# Designing against a GerMN domain: a notebook of mutations

The target is a GerMN domain-containing protein from Anaerostipes, and the sequence used may be a single domain of it. The binder is a 70-residue miniprotein.

Target sequence: MLIFCAGCSKKDDEDTQSKDGTGIYYTNKTYTKLIRKDKDIDVQMNSQLGAEELLDEMSRVGRNSKYKTAIPEDINISNVTVSNNIAYVDFSVGYKKIEPNEDVICKAAIVYTLTQLKGVGYVEFTVSGRPIIDTDGKLIGALNRDSFIFGELPME

Starting binder sequence: MRKTAYFLIEDGDEIALFKLEYRDGRPVIKHPPLTEKEVEKLKELFPDYELEFKPKSDDEIEIYLDKKEQ

In silico complex, binder last:
Amino acid sequence: MLIFCAGCSKKDDEDTQSKDGTGIYYTNKTYTKLIRKDKDIDVQMNSQLGAEELLDEMSRVGRNSKYKTAIPEDINISNVTVSNNIAYVDFSVGYKKIEPNEDVICKAAIVYTLTQLKGVGYVEFTVSGRPIIDTDGKLIGALNRDSFIFGELPME
Amino acid sequence: MRKTAYFLIEDGDEIALFKLEYRDGRPVIKHPPLTEKEVEKLKELFPDYELEFKPKSDDEIEIYLDKKEQ
Repeated sequence: MLIFCAGCSKKDDEDTQSKDGTGIYYTNKTYTKLIRKDKDIDVQMNSQLGAEELLDEMSRVGRNSKYKTAIPEDINISNVTVSNNIAYVDFSVGYKKIEPNEDVICKAAIVYTLTQLKGVGYVEFTVSGRPIIDTDGKLIGALNRDSFIFGELPME
Repeated sequence: MRKTAYFLIEDGDEIALFKLEYRDGRPVIKHPPLTEKEVEKLKELFPDYELEFKPKSDDEIEIYLDKKEQ
């Protein structure tokens, strides 16, 4: 849907202005979009605790069938550590079997969610402590929101 | 060499995922059927390209991006 203000702005804009809404990013049934849900979550001064809280919230999806956790069903986040403006997120070993669209959605959801924390400007991912290599053979380093917009769109 | 890429497009509170691949040097986007507004958004993002829409199934459309003559 291109027009988003038409549907969401009714409860949205007033709530957004009246509260410090923290966005938790979920996905849809087909893993083709990120869906932001504003939650009444106090921003922690401790970015480590904040990251842990936000990741826990990403895993909690209500019985509402309209959206799903962006973290694939068989995948766990084994650890998150915040240091020097980077959140280091480690996935369980099953992560390397997920589909490419699930991979992008999951990473983007985590990046968009965690970079709302003042002490987290970037997120870096590993699987069982090992660096992740993308399909082009490049090491995936620290990511921010800009890393996903126009990603590696082929150049002419 | 065939290349596939995924990218995100922000549109208000929604962030949509698009799959792009190259077939014989032509960029092709694969996506579920698009709304009129999603079509307009794509045109804004690729102003130097003509978009050719080819339905593949009830659940998939292919969009060829052909560079405009400039």

The chemical problem is a site of mixed character. One part is a target strand carrying K33, L34, I35 and R36, which offers backbone for pairing as well as positive charge. Beside it, a helix presents P100, N101, V104, I105 and Y112, a mostly greasy surface with a polar spot. The third part is the tail end of the chain, where F148, F150, L153, P154 and M155 are hydrophobic but E152 and E156 are acidic. A binder has to cover the greasy parts, pair with the strand and answer the charges, all at once.

The starting design lays two strands across this site. Binder L8 pairs through its backbone with target F148, while I15 and L17 pair with L34 and T32. Structures and binding outcomes here are all computed predictions, not experimental findings.

Each candidate below is built on the baseline, meaning the best design so far. The starting design is the first baseline.

## A5->L with L20->F

Record: substitution set A5->L, L20->F; standing against the baseline: predicted to underperform it. The baseline stays. In the baseline, A5 on the first strand rests against target P154, and L20 on the second strand rests against L153. Both mutations add bulk, and the model gives no trustworthy placement for the new side chains. One possible reading is that this part of the target's tail has little room for extra volume, though the pair can't show which residue matters more.

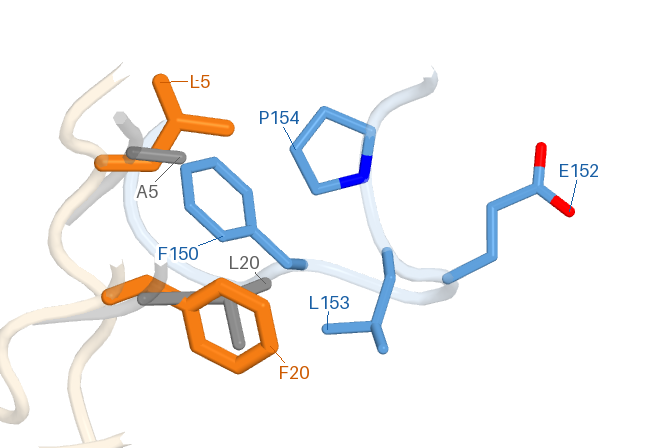
Close-up of A5->L and L20->F, with old side chains in gray, new ones in orange and target residues F150, E152, L153 and P154 in blue. Dashes in these pictures mark polar contacts in a single prediction; the text follows the consensus of the predictions, so the two can differ.

## F7->D with V39->I

Probably, F7->D with V39->I leaves the binder holding the target less tightly, by the model's estimate. The baseline is unchanged. F7, on the first strand, sits against target F150, whereas V39, on the helix, has no steady contact with the target. The candidate's pose is too uncertain to read new contacts from. A likely reason is that aspartate puts a charge where an aromatic ring had met another, but the two mutations are not separated.

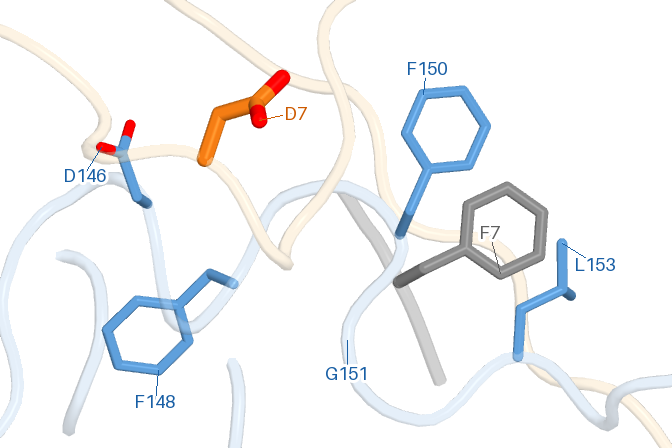
Close-up of F7->D, the variant laid onto the earlier design's pose, with target residues D146, F148, F150, G151 and L153.

## Y6->V with I15->E

Should Y6->V and I15->E be adopted, the target is expected to be held far more weakly. Neither is carried forward. Y6 on the first strand covers target P100, N101 and V104. I15 on the second strand sits among Y25, L34 and Y112, and its backbone pairs with L34. The model offers no reliable pose for the candidate. The plausible cost is twofold, a smaller side chain at 6 and a charge in a greasy setting at 15, with the shares unknown.

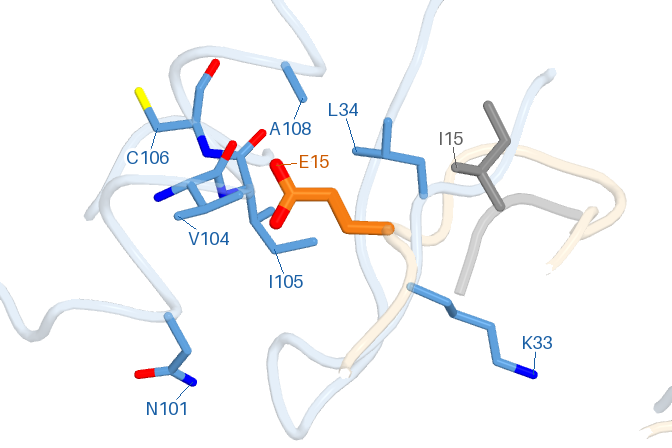
Close-up of I15->E, the variant laid onto the earlier design's pose, with target residues K33, L34, N101, V104, I105, C106 and A108.

## D24->N with K56->I

Record: substitution set D24->N, K56->I; standing against the baseline: predicted to match it, more or less. The baseline stays as it is. D24 lies in a loop and K56 on the fourth strand, and neither has a steady target contact before or after mutation. Removing a charge at each place therefore changes nothing visible at the interface, which fits the near-equal result.

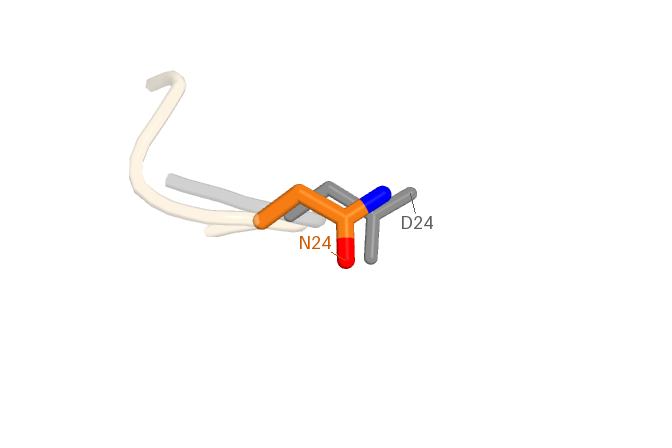
Close-up of D24->N, where no target residue is close enough to be drawn.

## L17->W with L20->D

Probably, L17->W with L20->D leaves the binder gripping the target much less tightly, as modelled. The baseline does not move. L17, on the second strand, pairs through its backbone with target T32 and nestles its side chain against T32, N101, V104 and I105. L20 meets L153. No dependable pose comes back for the candidate. Tryptophan is much larger than leucine and aspartate is charged, so either could disturb a hydrophobic contact, and this pair can't say which does.

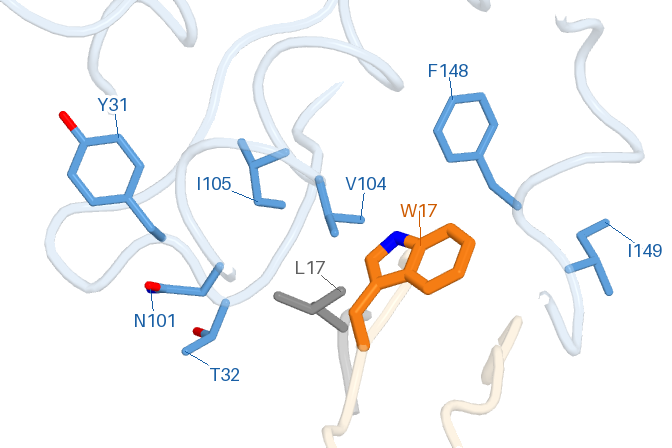
Close-up of L17->W, the variant laid onto the earlier design's pose, with target residues Y31, T32, N101, V104, I105, F148 and I149.

## E10->K with L20->Y

Should E10->K and L20->Y be adopted, the target is predicted to be held far more weakly. The baseline is kept. E10 on the first strand hydrogen-bonds to target Y112, and L20 again provides the contact with L153. With the candidate's pose uncertain, the fate of both contacts is unknown. Reversing the charge at 10 may cost the hydrogen bond, while tyrosine brings more bulk and a polar group to 20. The loss belongs to the pair.

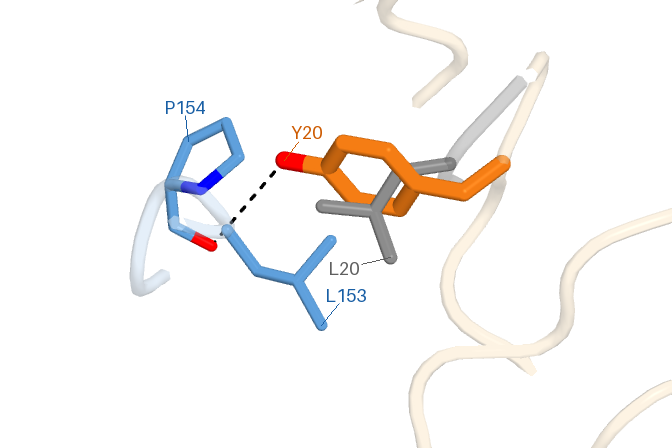
Close-up of L20->Y, with target residues L153 and P154.

## L17->Q with T35->Y

Record: substitution set L17->Q, T35->Y; standing against the baseline: predicted to underperform it. Neither mutation is kept. L17 is the leucine set against the target helix at N101, V104 and I105. T35 sits in a loop without a steady target contact. The model again fails to settle on a pose. Glutamine is polar where leucine is greasy, a probable handicap beside V104 and I105, although T35->Y may contribute as well.

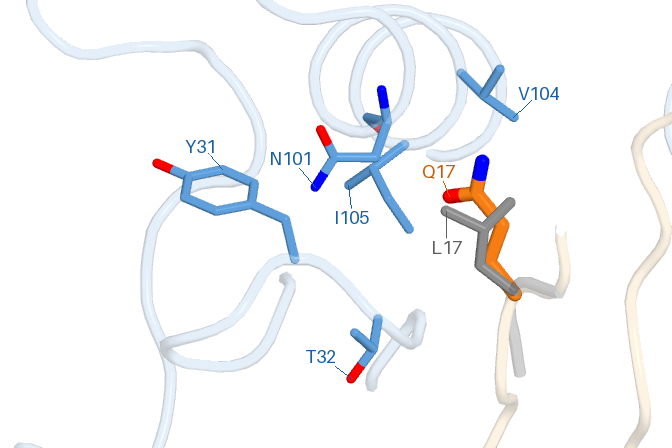
Close-up of L17->Q, the variant laid onto the earlier design's pose, with target residues Y31, T32, N101, V104 and I105.

## A16->S

Probably, A16->S leaves the binder holding the target more tightly, according to the prediction. It becomes part of the new baseline. Residue 16 is on the second strand between I15 and L17, and it only grazes target T32 and K33. Serine makes the same light contacts as alanine did. The change is small and adds a hydroxyl, but the listed contacts don't explain the gain.

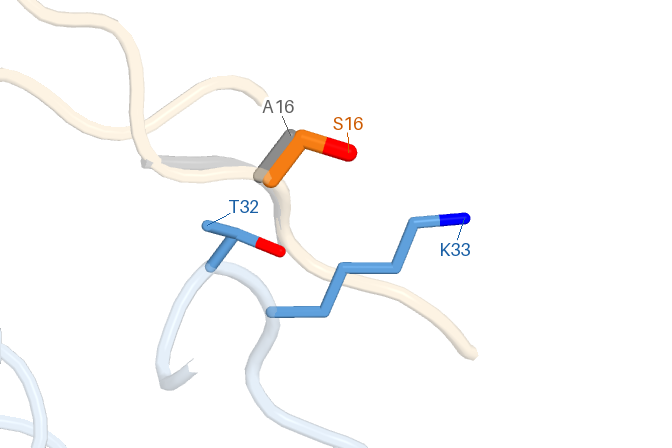
Close-up of A16->S, with target residues T32 and K33.

## P27->L with P32->K

Should P27->L and P32->K be adopted, the target is expected to be held more tightly. Both enter the baseline. P27, on the third strand, starts out against target L153; as leucine it sits against P154 instead. L20 shifts from L153 to P154, and Y22 also picks up P154. K32, in a loop, has no steady target contact, as was true of the proline. The rearranged greasy contacts around P154 may account for the gain, but the mutations arrive together and the credit stays shared.

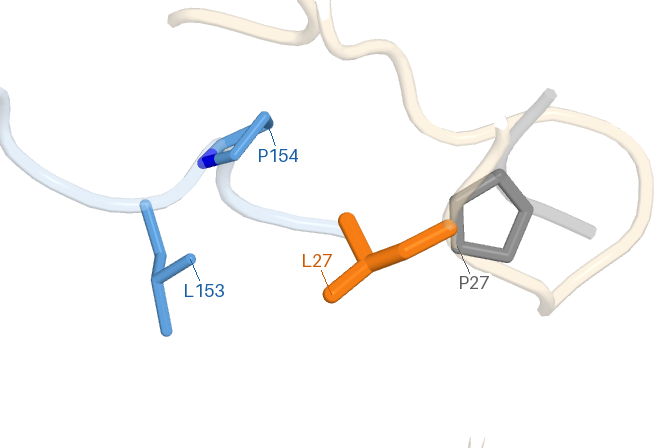
Close-up of P27->L, with target residues L153 and P154.

## L17->F with L20->I

Record: substitution set L17->F, L20->I; standing against the baseline: predicted to underperform it by a wide margin. The baseline holds. This time the pose is readable. F17 keeps its backbone pairing with target T32 and still touches V104 and I105, but its contact with N101 goes. I20 reaches both L153 and P154, where L20 had only P154. Elsewhere, binder Y6 loses P100. The larger ring at 17 may push its surroundings out of place, though this pair alone can't exclude a cost from isoleucine.

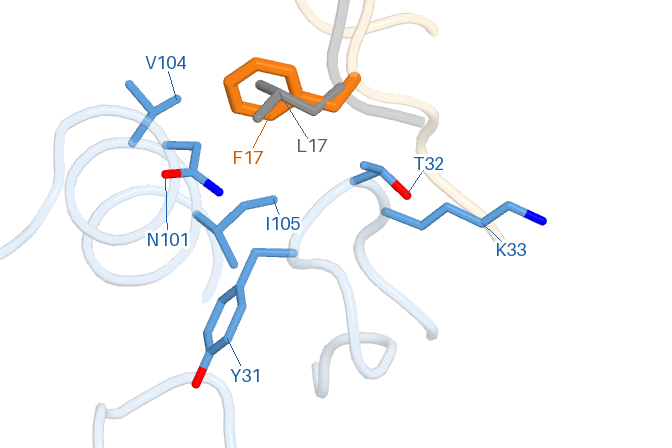
Close-up of L17->F, with target residues Y31, T32, K33, N101, V104 and I105.

## D13->N

Probably, D13->N leaves the binder holding the target about as tightly, in the model's view. It is not carried forward. D13 is in the loop just before the second strand and lightly brushes target L34, I35 and R36. Asparagine gains a backbone-to-backbone hydrogen bond with R36. It also gives up a negative charge near that arginine, which might offset the new bond.

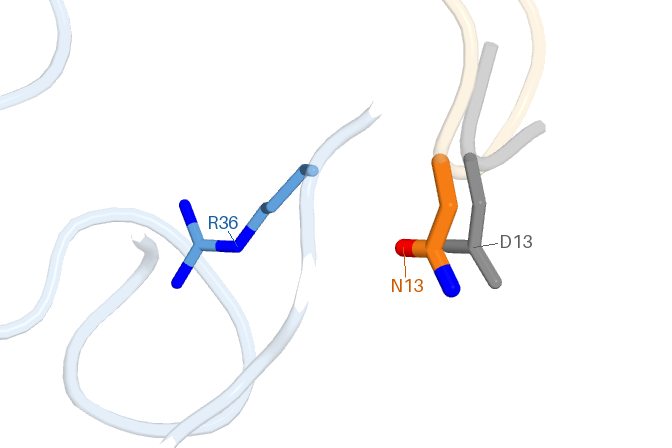
Close-up of D13->N, with target residue R36.

## E14->D with L20->S

Should E14->D and L20->S be adopted, the target is predicted to be held far more weakly. Both are dropped. E14, on the second strand, forms a salt bridge with target K33. Aspartate has the same charge on a shorter side chain and makes no steady contact. S20 merely grazes L153, and the contact with P154 disappears. A5 and F7 gain neighbors at L153 and I149, while L8 loses Y112 and Y22 loses E156. Shorter reach at 14 and less greasy surface at 20 are both reasonable causes, and they can't be told apart.

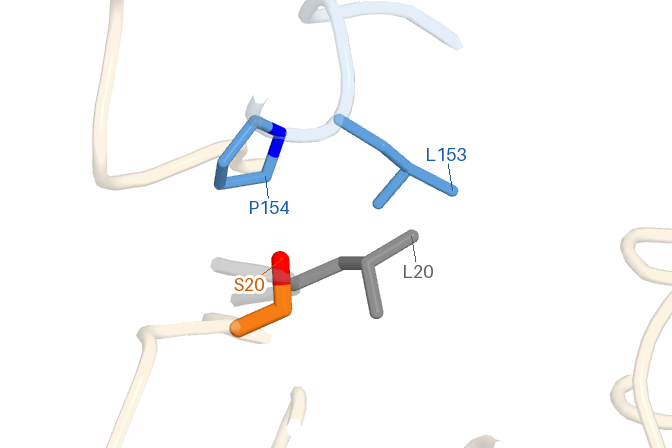
Close-up of L20->S, with target residues L153 and P154.

## K56->I

Record: substitution set K56->I; standing against the baseline: predicted to match it closely. The baseline is retained. Position 56 on the fourth strand is tested alone here, and neither lysine nor isoleucine has a steady target contact. Its distance from the interface is the simplest explanation for the flat outcome.

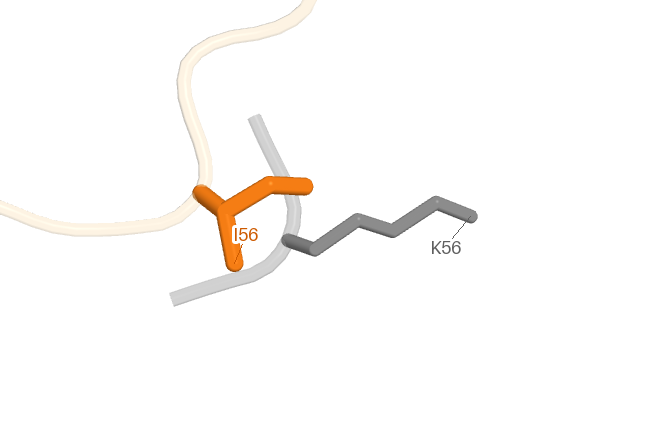
Close-up of K56->I, where no target residue is close enough to be drawn.

## D13->Q with Y49->F

Probably, D13->Q with Y49->F leaves the binder holding the target far less tightly, by prediction. Neither is adopted. Y49, on the fourth strand, sits against target L153 in the baseline, and D13 brushes the strand at L34 to R36. Both contacts are gone in the candidate, and the binder docks in a different pose. Y49->F removes only a hydroxyl, so the size of the drop is hard to explain from side chains alone, and the cause remains open.

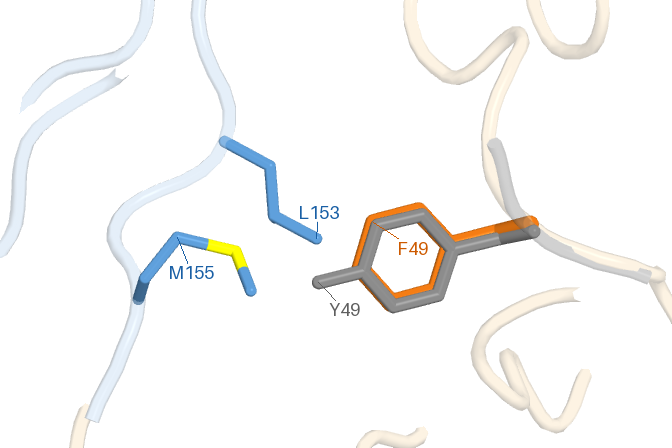
Close-up of Y49->F, the old binder laid onto the new pose, with target residues L153 and M155.

## E14->H with F46->M

Should E14->H and F46->M be adopted, the target is expected to be held more weakly. The baseline stands. The salt bridge between E14 and target K33 is lost, and H14 finds no steady contact. M46, in the loop after the binder's helix, moves from L153 to F150, and I15 lets go of Y25. Losing the negative charge opposite K33 is a likely part of the cost, with the share due to F46->M unresolved.

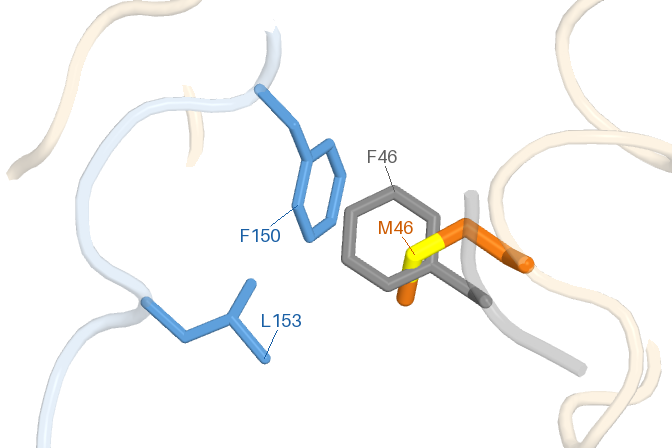
Close-up of F46->M, with target residues F150 and L153.

## L17->F

Record: substitution set L17->F; standing against the baseline: predicted to underperform it by a wide margin. It is not kept. Tested alone, F17 still pairs with target T32 and touches V104 and I105, and it adds L34 and A108. N101 is lost. Around it, Y6 gives up P100 and N101, and L8 gives up Y112. The ring makes new contacts of its own, but its extra size probably displaces neighbors that matter. Because this mutation stands alone, the large predicted loss is its own.

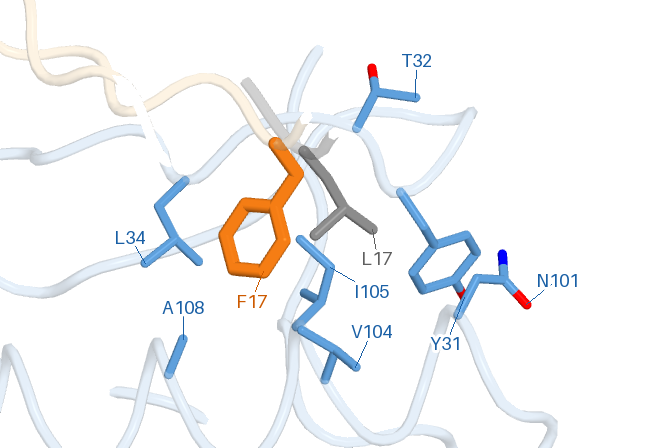
Close-up of L17->F, with target residues Y31, T32, L34, N101, V104, I105 and A108.

## D13->N with R23->E

Probably, D13->N with R23->E leaves the binder holding the target more tightly, as computed. Both join the baseline. N13 again forms the backbone hydrogen bond with target R36, and E14 now rests against K33 more fully. L8 loses Y112. Position 23, on the second strand, has no steady target contact with either residue. D13->N alone came out about even on this same baseline, so the gain seems to need R23->E, by itself or in combination. The contacts don't show how.

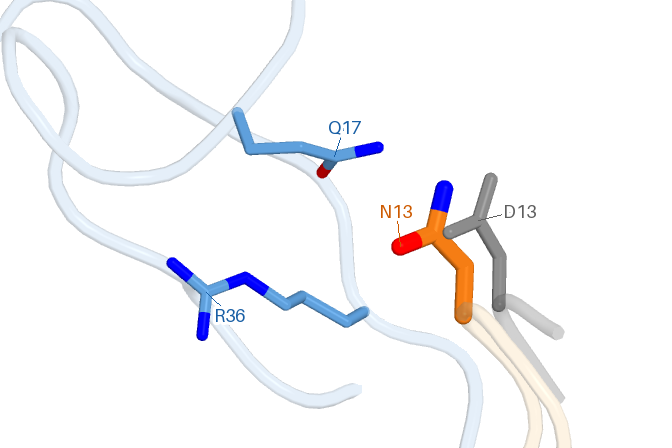
Close-up of D13->N, with target residues Q17 and R36.

## The best design

The last baseline is the best design overall, and it is predicted to bind far better than the start. It carries D13->N, A16->S, R23->E, P27->L and P32->K.

Final binder sequence: MRKTAYFLIEDGNEISLFKLEYEDGRLVIKHKPLTEKEVEKLKELFPDYELEFKPKSDDEIEIYLDKKEQ

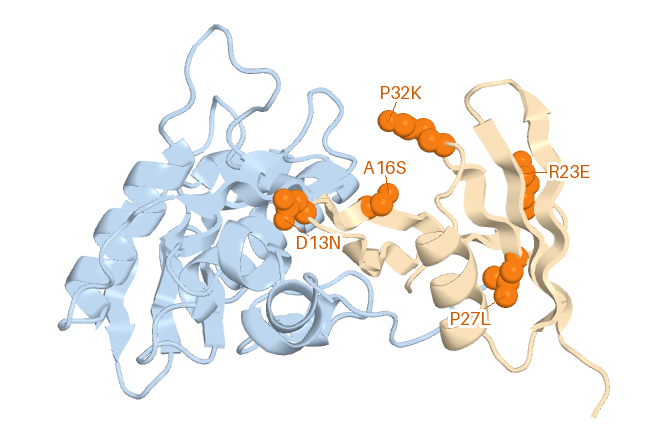
The whole final complex, target in pale blue and binder in pale orange, with the side chains that differ from the start as orange spheres.

## What this target wants from a binder

The predictions favor a leucine at binder position 17, facing target V104 and I105. Phenylalanine alone is costly there, and tryptophan and glutamine fare badly in pairs. The lesson is greasy but not oversized, with aromatic rings and polar groups best avoided.

Position 20, near L153 and P154, also appears to favor leucine. Candidates with phenylalanine, aspartate, tyrosine, isoleucine or serine there all lose ground, but always alongside another mutation, so this remains a tendency. Leucine at 27 adds to the same greasy patch in the best design.

Position 14 seems to want glutamate, with both the charge and the reach to meet K33. Aspartate and histidine both lose that salt bridge, again in paired tests. At 13, asparagine is acceptable and gains a backbone bond to R36.

Aromatic side chains at 6 and 7 and a greasy one at 15 suit their surroundings in the model. Swapping them for a smaller or charged residue coincides with losses, though never in isolation. R2, never varied, forms salt bridges with D136 and E152, which suggests keeping positive charge near the acidic tail.

Positions away from the interface are freer. K56->I is neutral, yet R23->E appears to help without touching the target, so a lack of contact does not guarantee a lack of effect.